The target is a DUF6894 domain-containing protein from Sphingomonadales, possibly a single domain of it. Its binding site combines an exposed β-strand edge with a neighbouring helical surface.

Target sequence: MARYNIELRTESRVSETLQVEKADLTELRIEVARFVGDLLKDHANQIWIDEDWRVDVTDQTGLILYVMQITATNSAATAPLRR

Starting 67-residue minibinder: SGWILSITFYFFDDDGNLKSVTFSADSNDDDIEEIFKEKLKQLDEDFQEVIKILFEAFKDVVEELKS

Co-folded model of the target and the binder:
Amino acid sequence: MARYNIELRTESRVSETLQVEKADLTELRIEVARFVGDLLKDHANQIWIDEDWRVDVTDQTGLILYVMQITATNSAATAPLRR
Amino acid sequence: SGWILSITFYFFDDDGNLKSVTFSADSNDDDIEEIFKEKLKQLDEDFQEVIKILFEAFKDVVEELKS
Repeated sequence: MARYNIELRTESRVSETLQVEKADLTELRIEVARFVGDLLKDHANQIWIDEDWRVDVTDQTGLILYVMQITATNSAATAPLRR
Repeated sequence: SGWILSITFYFFDDDGNLKSVTFSADSNDDDIEEIFKEKLKQLDEDFQEVIKILFEAFKDVVEELKS
């Protein structure tokens, strides 16, 4: 079992950090995907305010294992003019 | 109701090279499942389950935005 940190950063908000213990990297990757999926579903209406979301996954020494980046953009090119 | 949503997953391969996978959809897309299936076939097996979970969440958000 090893400990990992999952940290969310957004443009407008202080990071959230979650610590998890997993036996291997496959289980870790699944947990991170669930964490990000839940964030997206819970905050779908806030994505347009925070243009970039970044999730970093680190081990106990602080080494970054992988990164997820989520972006959402309002697009005038795909919308009728309603301003 | 114009929007574009994108998710990029960054990871390091066995040689230490930075790799990424990107999914995107806009308010006019109807068939994101087929594009996803093609991208999935190109991934290492170690990442396929992760990407499936992320895509399911992505579909849920797209469905909410279209409703």

The binder's first strand paired with the target backbone from Val67 to Ser75, while its second helix lay along the target from Arg29 to Trp48. All structures and outcomes here were computed, with each predicted complex judged at its interface, and none was measured.

## Candidate 1

Val50→Ala/Asp60→Glu changed two residues of the binder's second helix: Val50 rested against target Arg29, and Asp60 formed a salt bridge with target Lys41. Against the starting design, predicted binding was far stronger, making this the current lead.

Ala50 touched target Arg29 and Ile30, Glu60 met Lys41 without the salt bridge, and binder Ile7 reached target Leu40. The smaller alanine may have let the helix settle closer, though neither edit was tested alone.

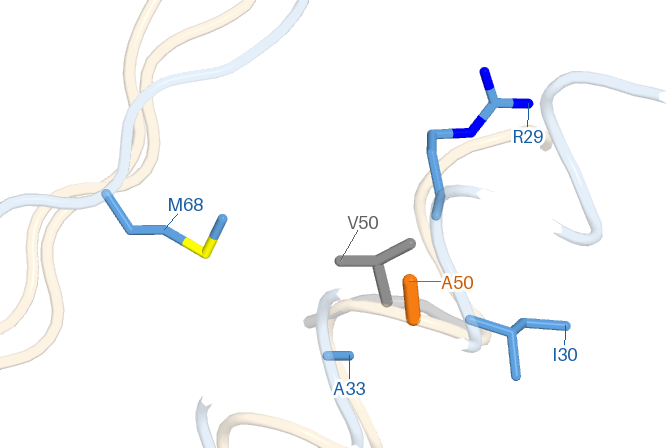
Val50→Ala, with the old side chain gray, the new one orange, and target Arg29, Ile30, Ala33 and Met68 blue. These views use one predicted model apiece and draw its polar contacts as dashes; the description keeps to bonds found in a majority of the models.

## Candidate 2

Next came Phe9→Val/Asp26→His/Asn28→Tyr/Glu49→Val. Phe9 lay against target Tyr66 and Met68, Asp26 had no steady partner, Asn28 hydrogen-bonded to the target's Thr78 backbone, and Glu49 touched target Ile30. Following these edits, the binder was predicted to bind more weakly than the current lead.

Val9 kept only Met68, Tyr28 met target Ala77, and Val49 retained Ile30. Losing the aromatic packing or the loop hydrogen bond could explain the decline.

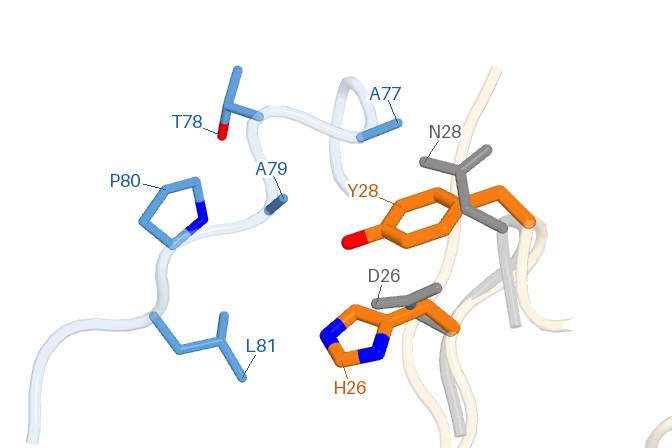
Asn28→Tyr/Asp26→His beside target Ala77 through Leu81.

## Candidate 3

In Ile4→Leu/Phe12→Ala/Asp26→Glu/Leu54→Val, the old Ile4 paired with target Thr73, Phe12 grazed target Ile64 and Leu65, Asp26 was unengaged, and Leu54 touched target Val36. The modelled association was disfavored relative to the current lead.

The pairing survived, Ala12 lost contact, and Val54 met target Ala33 and Met68 instead. Valine, shorter and a poorer helix former, may suit that hydrophobic patch less well.

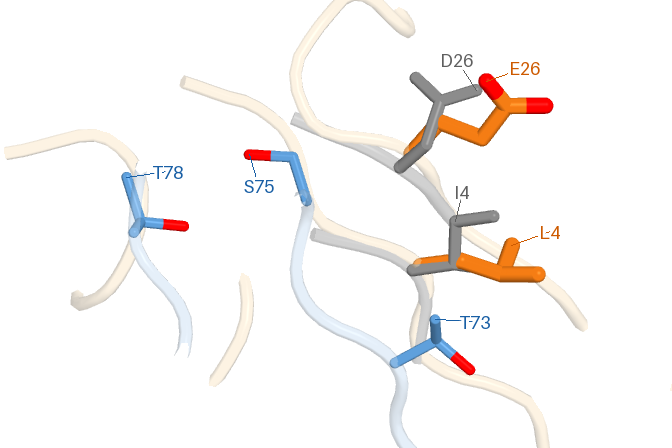
Ile4→Leu/Asp26→Glu with target Thr73, Ser75 and Thr78.

## Candidate 4

Leu5→Glu/Ser6→Ala/Ala50→Arg altered both strand and helix. Leu5 sat against target Trp48 and Ala72, Ser6 paired with target Thr71, and Ala50 touched target Arg29 and Ile30. This variant was expected to bind far less avidly than the current lead.

The strand slipped two residues along the target edge. Arg50 hydrogen-bonded to target Tyr66 but lay near the like charge of Arg29. That repulsion, or a carboxylate against Trp48, plausibly upset the pose.

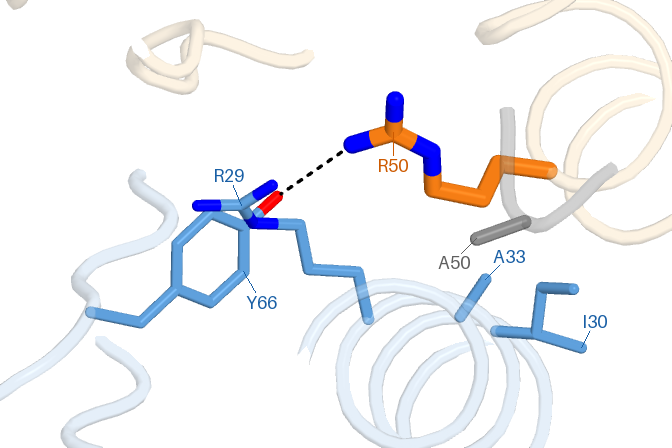
Ala50→Arg among target Arg29, Ile30, Ala33 and Tyr66.

## Candidate 5

Trp3→Phe/Glu60→Gln replaced residues resting on target Trp48 and Lys41, respectively. Predicted engagement faded relative to the current lead.

Gln60 stayed on Lys41, but Phe3 left Trp48, the pose shifted, and backbone bonds along the strand were lost. The large indole may help hold the strand in place.

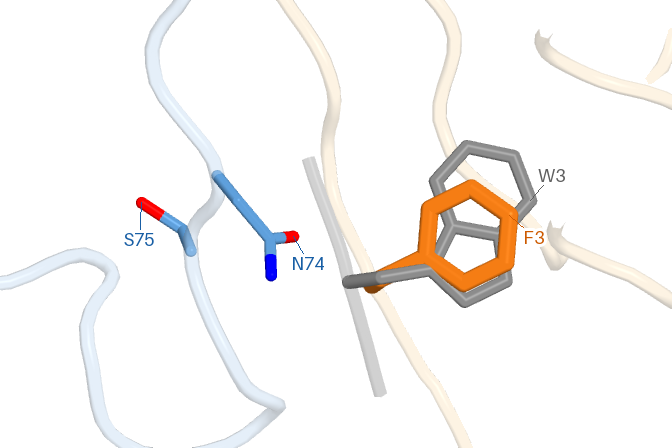
Trp3→Phe near target Asn74 and Ser75, with the old binder laid onto the new pose.

## Candidate 6

Before Ser6→Asp/Asn28→Arg, Ser6 and Asn28 bonded to the target backbone at Thr71 and Thr78. The prediction was a large regression from the current lead.

Asp6 stayed paired, Arg28 lay against target Ser75, and binder Asp46 and Phe47 lost their respective contacts with target Arg29 and Tyr66. Aspartate's poor strand propensity may have contributed.

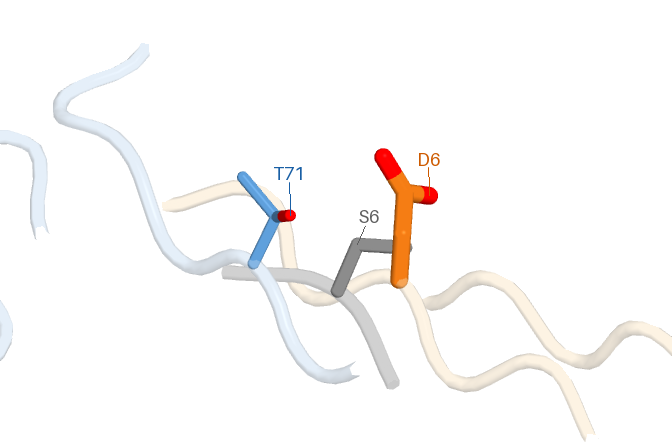
Ser6→Asp opposite target Thr71.

## Candidate 7

The edits were Gly2→Asn/Ile4→Phe/Lys39→Ala/Phe47→Tyr. Gly2 and Ile4 paired with target Ser75 and Thr73, Lys39 in the first helix had no steady target contact, and Phe47 touched target Arg29 and Tyr66. Versus the current lead, computed binding was stronger, and all four were carried forward.

Those contacts persisted, Asn2 added a hydrogen bond from its backbone to Ser75, and binder Leu54 reached target Met68. Either addition might have helped, but no single edit can be credited.

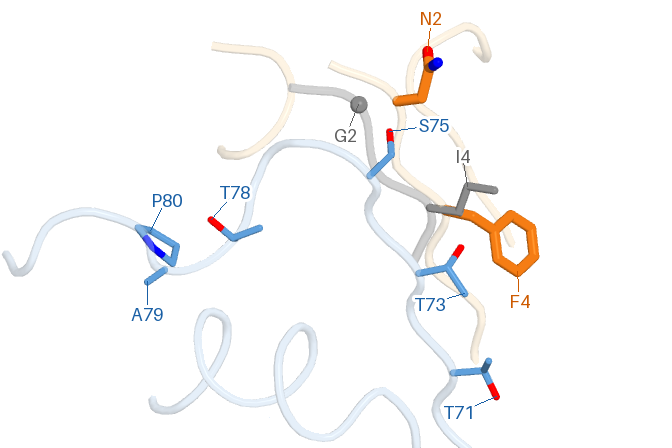
Gly2→Asn/Ile4→Phe alongside target Thr71, Thr73 and Ser75.

## Candidate 8

Ile7→Leu/Asn28→Gly/Ala57→Gly involved Ile7, against target Leu40 and Ile70, the now unengaged Asn28, and Ala57, against target Gly37 and Lys41. Following these edits, the modelled binder bound more weakly than the current lead.

Leu7 kept only Ile70, and Gly57 merely skimmed the target helix. Reduced packing or the flexibility of glycine may have been costly.

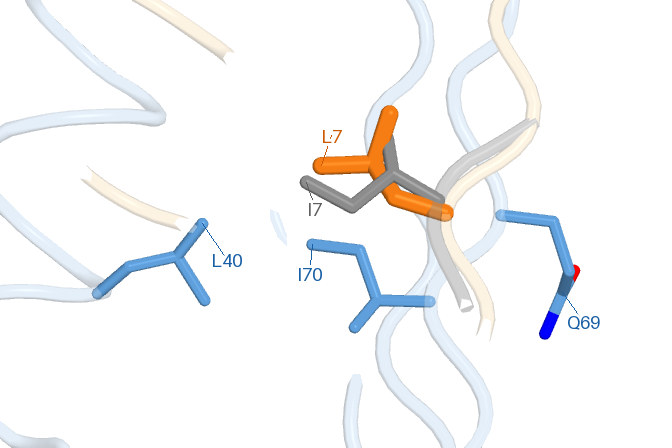
Ile7→Leu with target Leu40, Gln69 and Ile70.

## Candidate 9

Ile7→Leu/Ala57→Gly/Leu65→Ala repeated two of those edits and shortened Leu65, which leaned on target Trp48. Predicted association was favored over the current lead, which this candidate replaced.

Leu7 and Gly57 behaved as before, and Ala65 scarcely reached Trp48, so the contacts do not explain the gain. The contrast with candidate 8 points to keeping Asn28, trimming Leu65, or both.

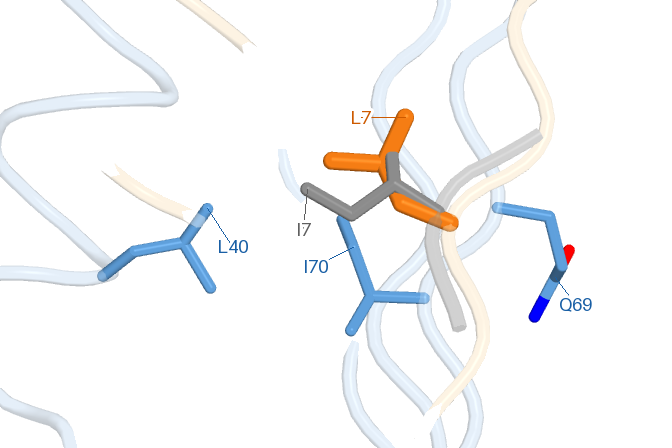
Ile7→Leu beside target Leu40, Gln69 and Ile70.

## Candidate 10

Ser1→Ala/Tyr10→Asp/Tyr47→Phe/Glu64→Arg spanned the binder. Tyr10 both paired with and lay against target Val67, Tyr47 touched target Arg29, and Ser1 and Glu64 made only glancing contacts. The variant was expected to bind far less avidly than the current lead.

Phe47 retained Arg29, and Arg64 bonded to the target's Lys41 backbone. Asp10 stayed paired but no longer covered Val67, making a charge beside that hydrophobic residue a plausible cause.

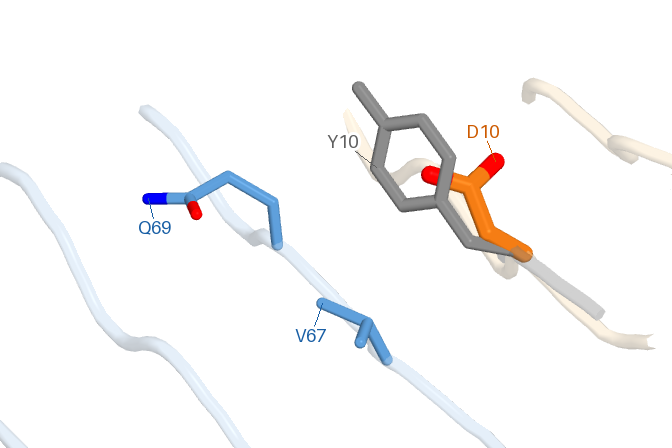
Tyr10→Asp opposite target Val67 and Gln69.

## Candidate 11

In Phe4→Ser/Gly57→Ala/Val61→Asp, the old Phe4 paired with target Thr73, Gly57 skimmed the target helix, and Val61 nestled among target Leu40, Ala44 and Trp48. Modelled engagement fell sharply from that of the current lead.

Ser4 stayed paired and Ala57 met target Gly37 and Leu40, but Asp61 retained only Leu40. This hydrophobic patch probably accommodates a carboxylate poorly.

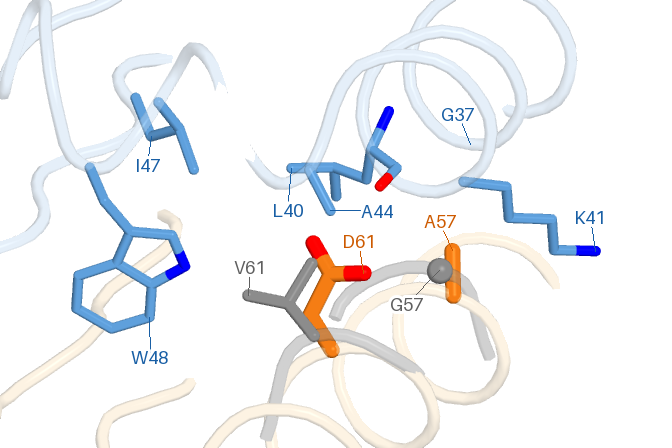
Val61→Asp/Gly57→Ala with target Gly37, Leu40, Ala44 and Trp48.

## Candidate 12

Phe4→Pro/Tyr47→Leu/Ile53→Val/Leu54→Pro changed the paired Phe4 and three helix residues: Tyr47 on target Arg29, Ile53 on target Ala33 and Arg34, and Leu54 on target Ala33, Val36 and Met68. The computed result was a large regression from the current lead.

The binder could not be placed reliably. Proline lacks an amide hydrogen and may have disrupted both strand and helix.

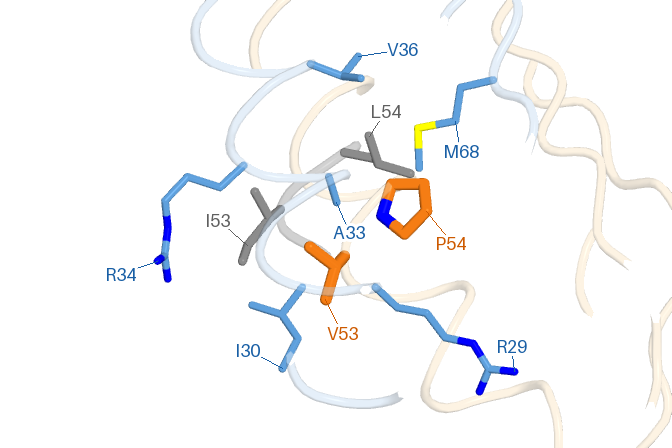
Leu54→Pro/Ile53→Val with target Ala33, Arg34, Val36 and Met68.

## Candidate 13

Phe4→Tyr/Gly57→Tyr added a hydroxyl opposite target Thr73 and a ring where glycine had grazed target Gly37, Leu40 and Lys41. Against the current lead, predicted binding was far weaker.

Tyr57 touched Gly37 and Lys41 and hydrogen-bonded to target Asp38, but binder Phe11 and Leu54 lost target Tyr66 and Ala33, respectively. The bulky ring may have changed how the helix sat.

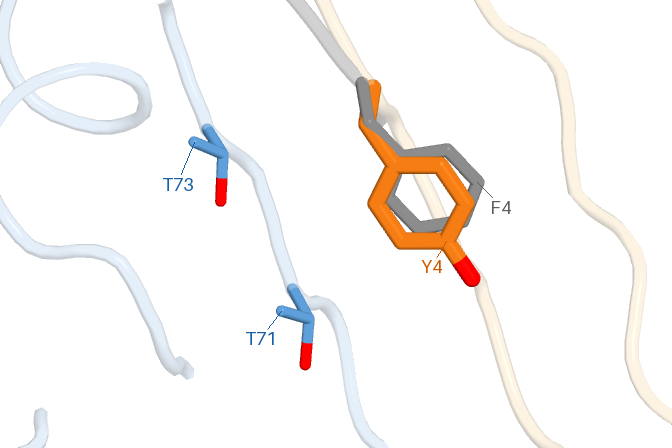
Phe4→Tyr opposite target Thr71 and Thr73.

## Candidate 14

Phe4→Ser/Val61→Glu again changed the partner of target Thr73 and the valine among target Leu40, Ala44 and Trp48. Following these edits, the binder was predicted to bind more weakly than the current lead.

Glu61 lost Leu40, kept Ala44 and hydrogen-bonded to Trp48. Its longer reach might explain the milder loss than with aspartate, although candidate 11 also changed position 57.

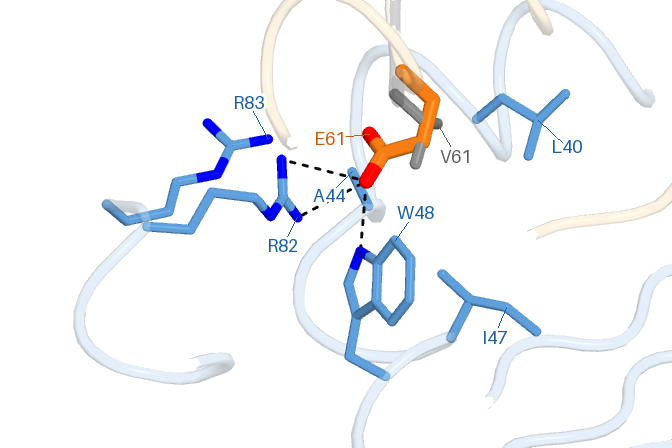
Val61→Glu among target Leu40, Ala44, Ile47 and Trp48.

## Candidate 15

Before Ser1→Asp/Phe4→His/Tyr10→Gln/Phe12→Asp, Phe4 and Tyr10 paired with target Thr73 and Val67, while Ser1 and Phe12 brushed the ends of the site. Modelled association was disfavored relative to the current lead.

Pairing persisted, and Gln10 still lay against Val67. Contacts changed too little to explain the loss, though removing three aromatics might destabilize the strand.

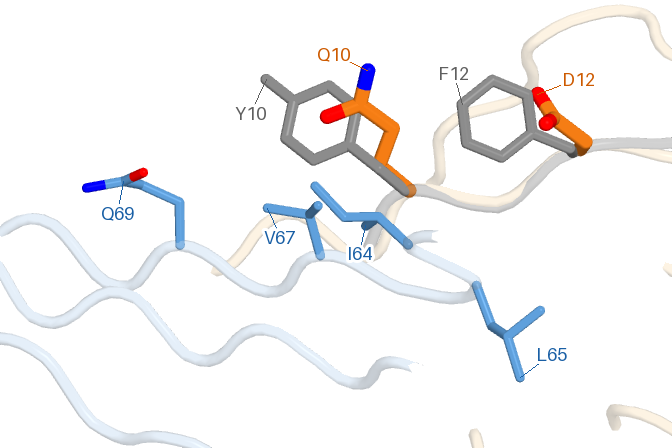
Tyr10→Gln/Phe12→Asp near target Ile64, Leu65, Val67 and Gln69.

## Candidate 16

Phe4→Asp/Tyr47→Asn/Ile53→Val affected the pairing with target Thr73, the ring on target Arg29, and the contact with target Ala33 and Arg34. This variant was expected to bind far less avidly than the current lead.

Asp4 and Val53 kept their partners, but Asn47 hardly reached Arg29. The lost aromatic surface and an aspartate in the strand are both plausible causes.

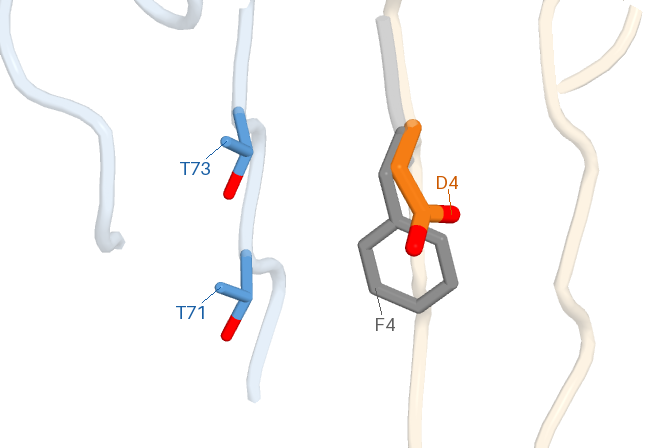
Phe4→Asp opposite target Thr71 and Thr73.

## Candidate 17

In Phe4→Ala/Phe11→Leu/Asp46→Leu/Glu60→Asp, the old Phe4 paired with target Thr73, Phe11 touched target Tyr66, Asp46 grazed target Thr26 and Arg29, and Glu60 met target Lys41. Predicted engagement dropped steeply from that of the current lead.

Most contacts survived and Leu46 settled on Thr26, while binder Ala50 lost Arg29. These small changes do not explain so large a fall.

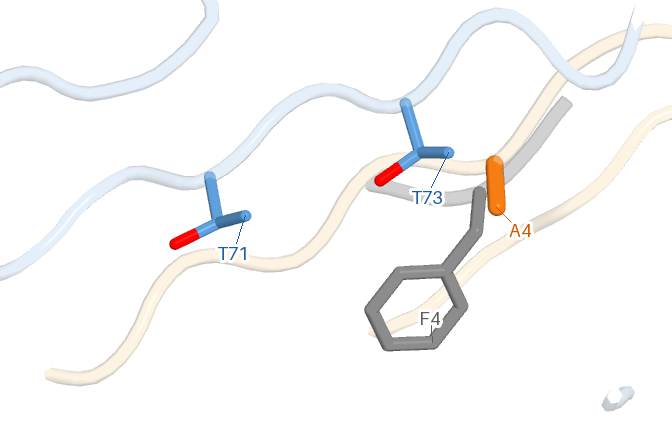
Phe4→Ala opposite target Thr71 and Thr73.

## The final design

Candidate 9 was best overall, with predicted binding far stronger than the start. It carried Gly2→Asn/Ile4→Phe/Ile7→Leu/Lys39→Ala/Phe47→Tyr/Val50→Ala/Ala57→Gly/Asp60→Glu/Leu65→Ala.

Final sequence: SNWFLSLTFYFFDDDGNLKSVTFSADSNDDDIEEIFKEALKQLDEDYQEAIKILFEGFKEVVEEAKS

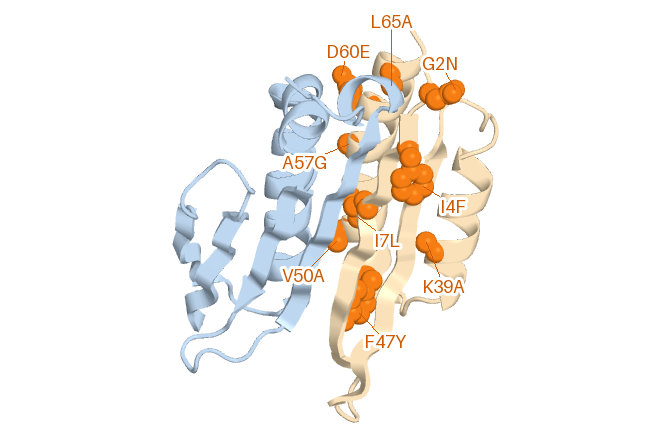
The final complex, with the target pale blue, the binder pale orange, and side chains that differ from the start as orange spheres.

Because edits always came in groups, preferences at single positions remain inferences. The predictions favor a binder strand whose positions 2, 4, 6, 8 and 10 pair with the target edge. Large hydrophobic side chains support it: Trp3 and Leu5 on target Trp48, Leu7 on target Ile70, Phe9 and Phe11 on target Tyr66, and Tyr10 on target Val67. Every candidate that replaced binder Phe4 fared worse.

On the binder helix, they favor an aromatic at 47 against target Arg29, small residues at 50 and 57, and aliphatic side chains at 53, 54 and 61 over the target surface from Ala33 to Trp48. They disfavor acidic residues in the pairing strand, proline in strand or helix, a positive charge at 50, bulk at 57, and a carboxylate at 61.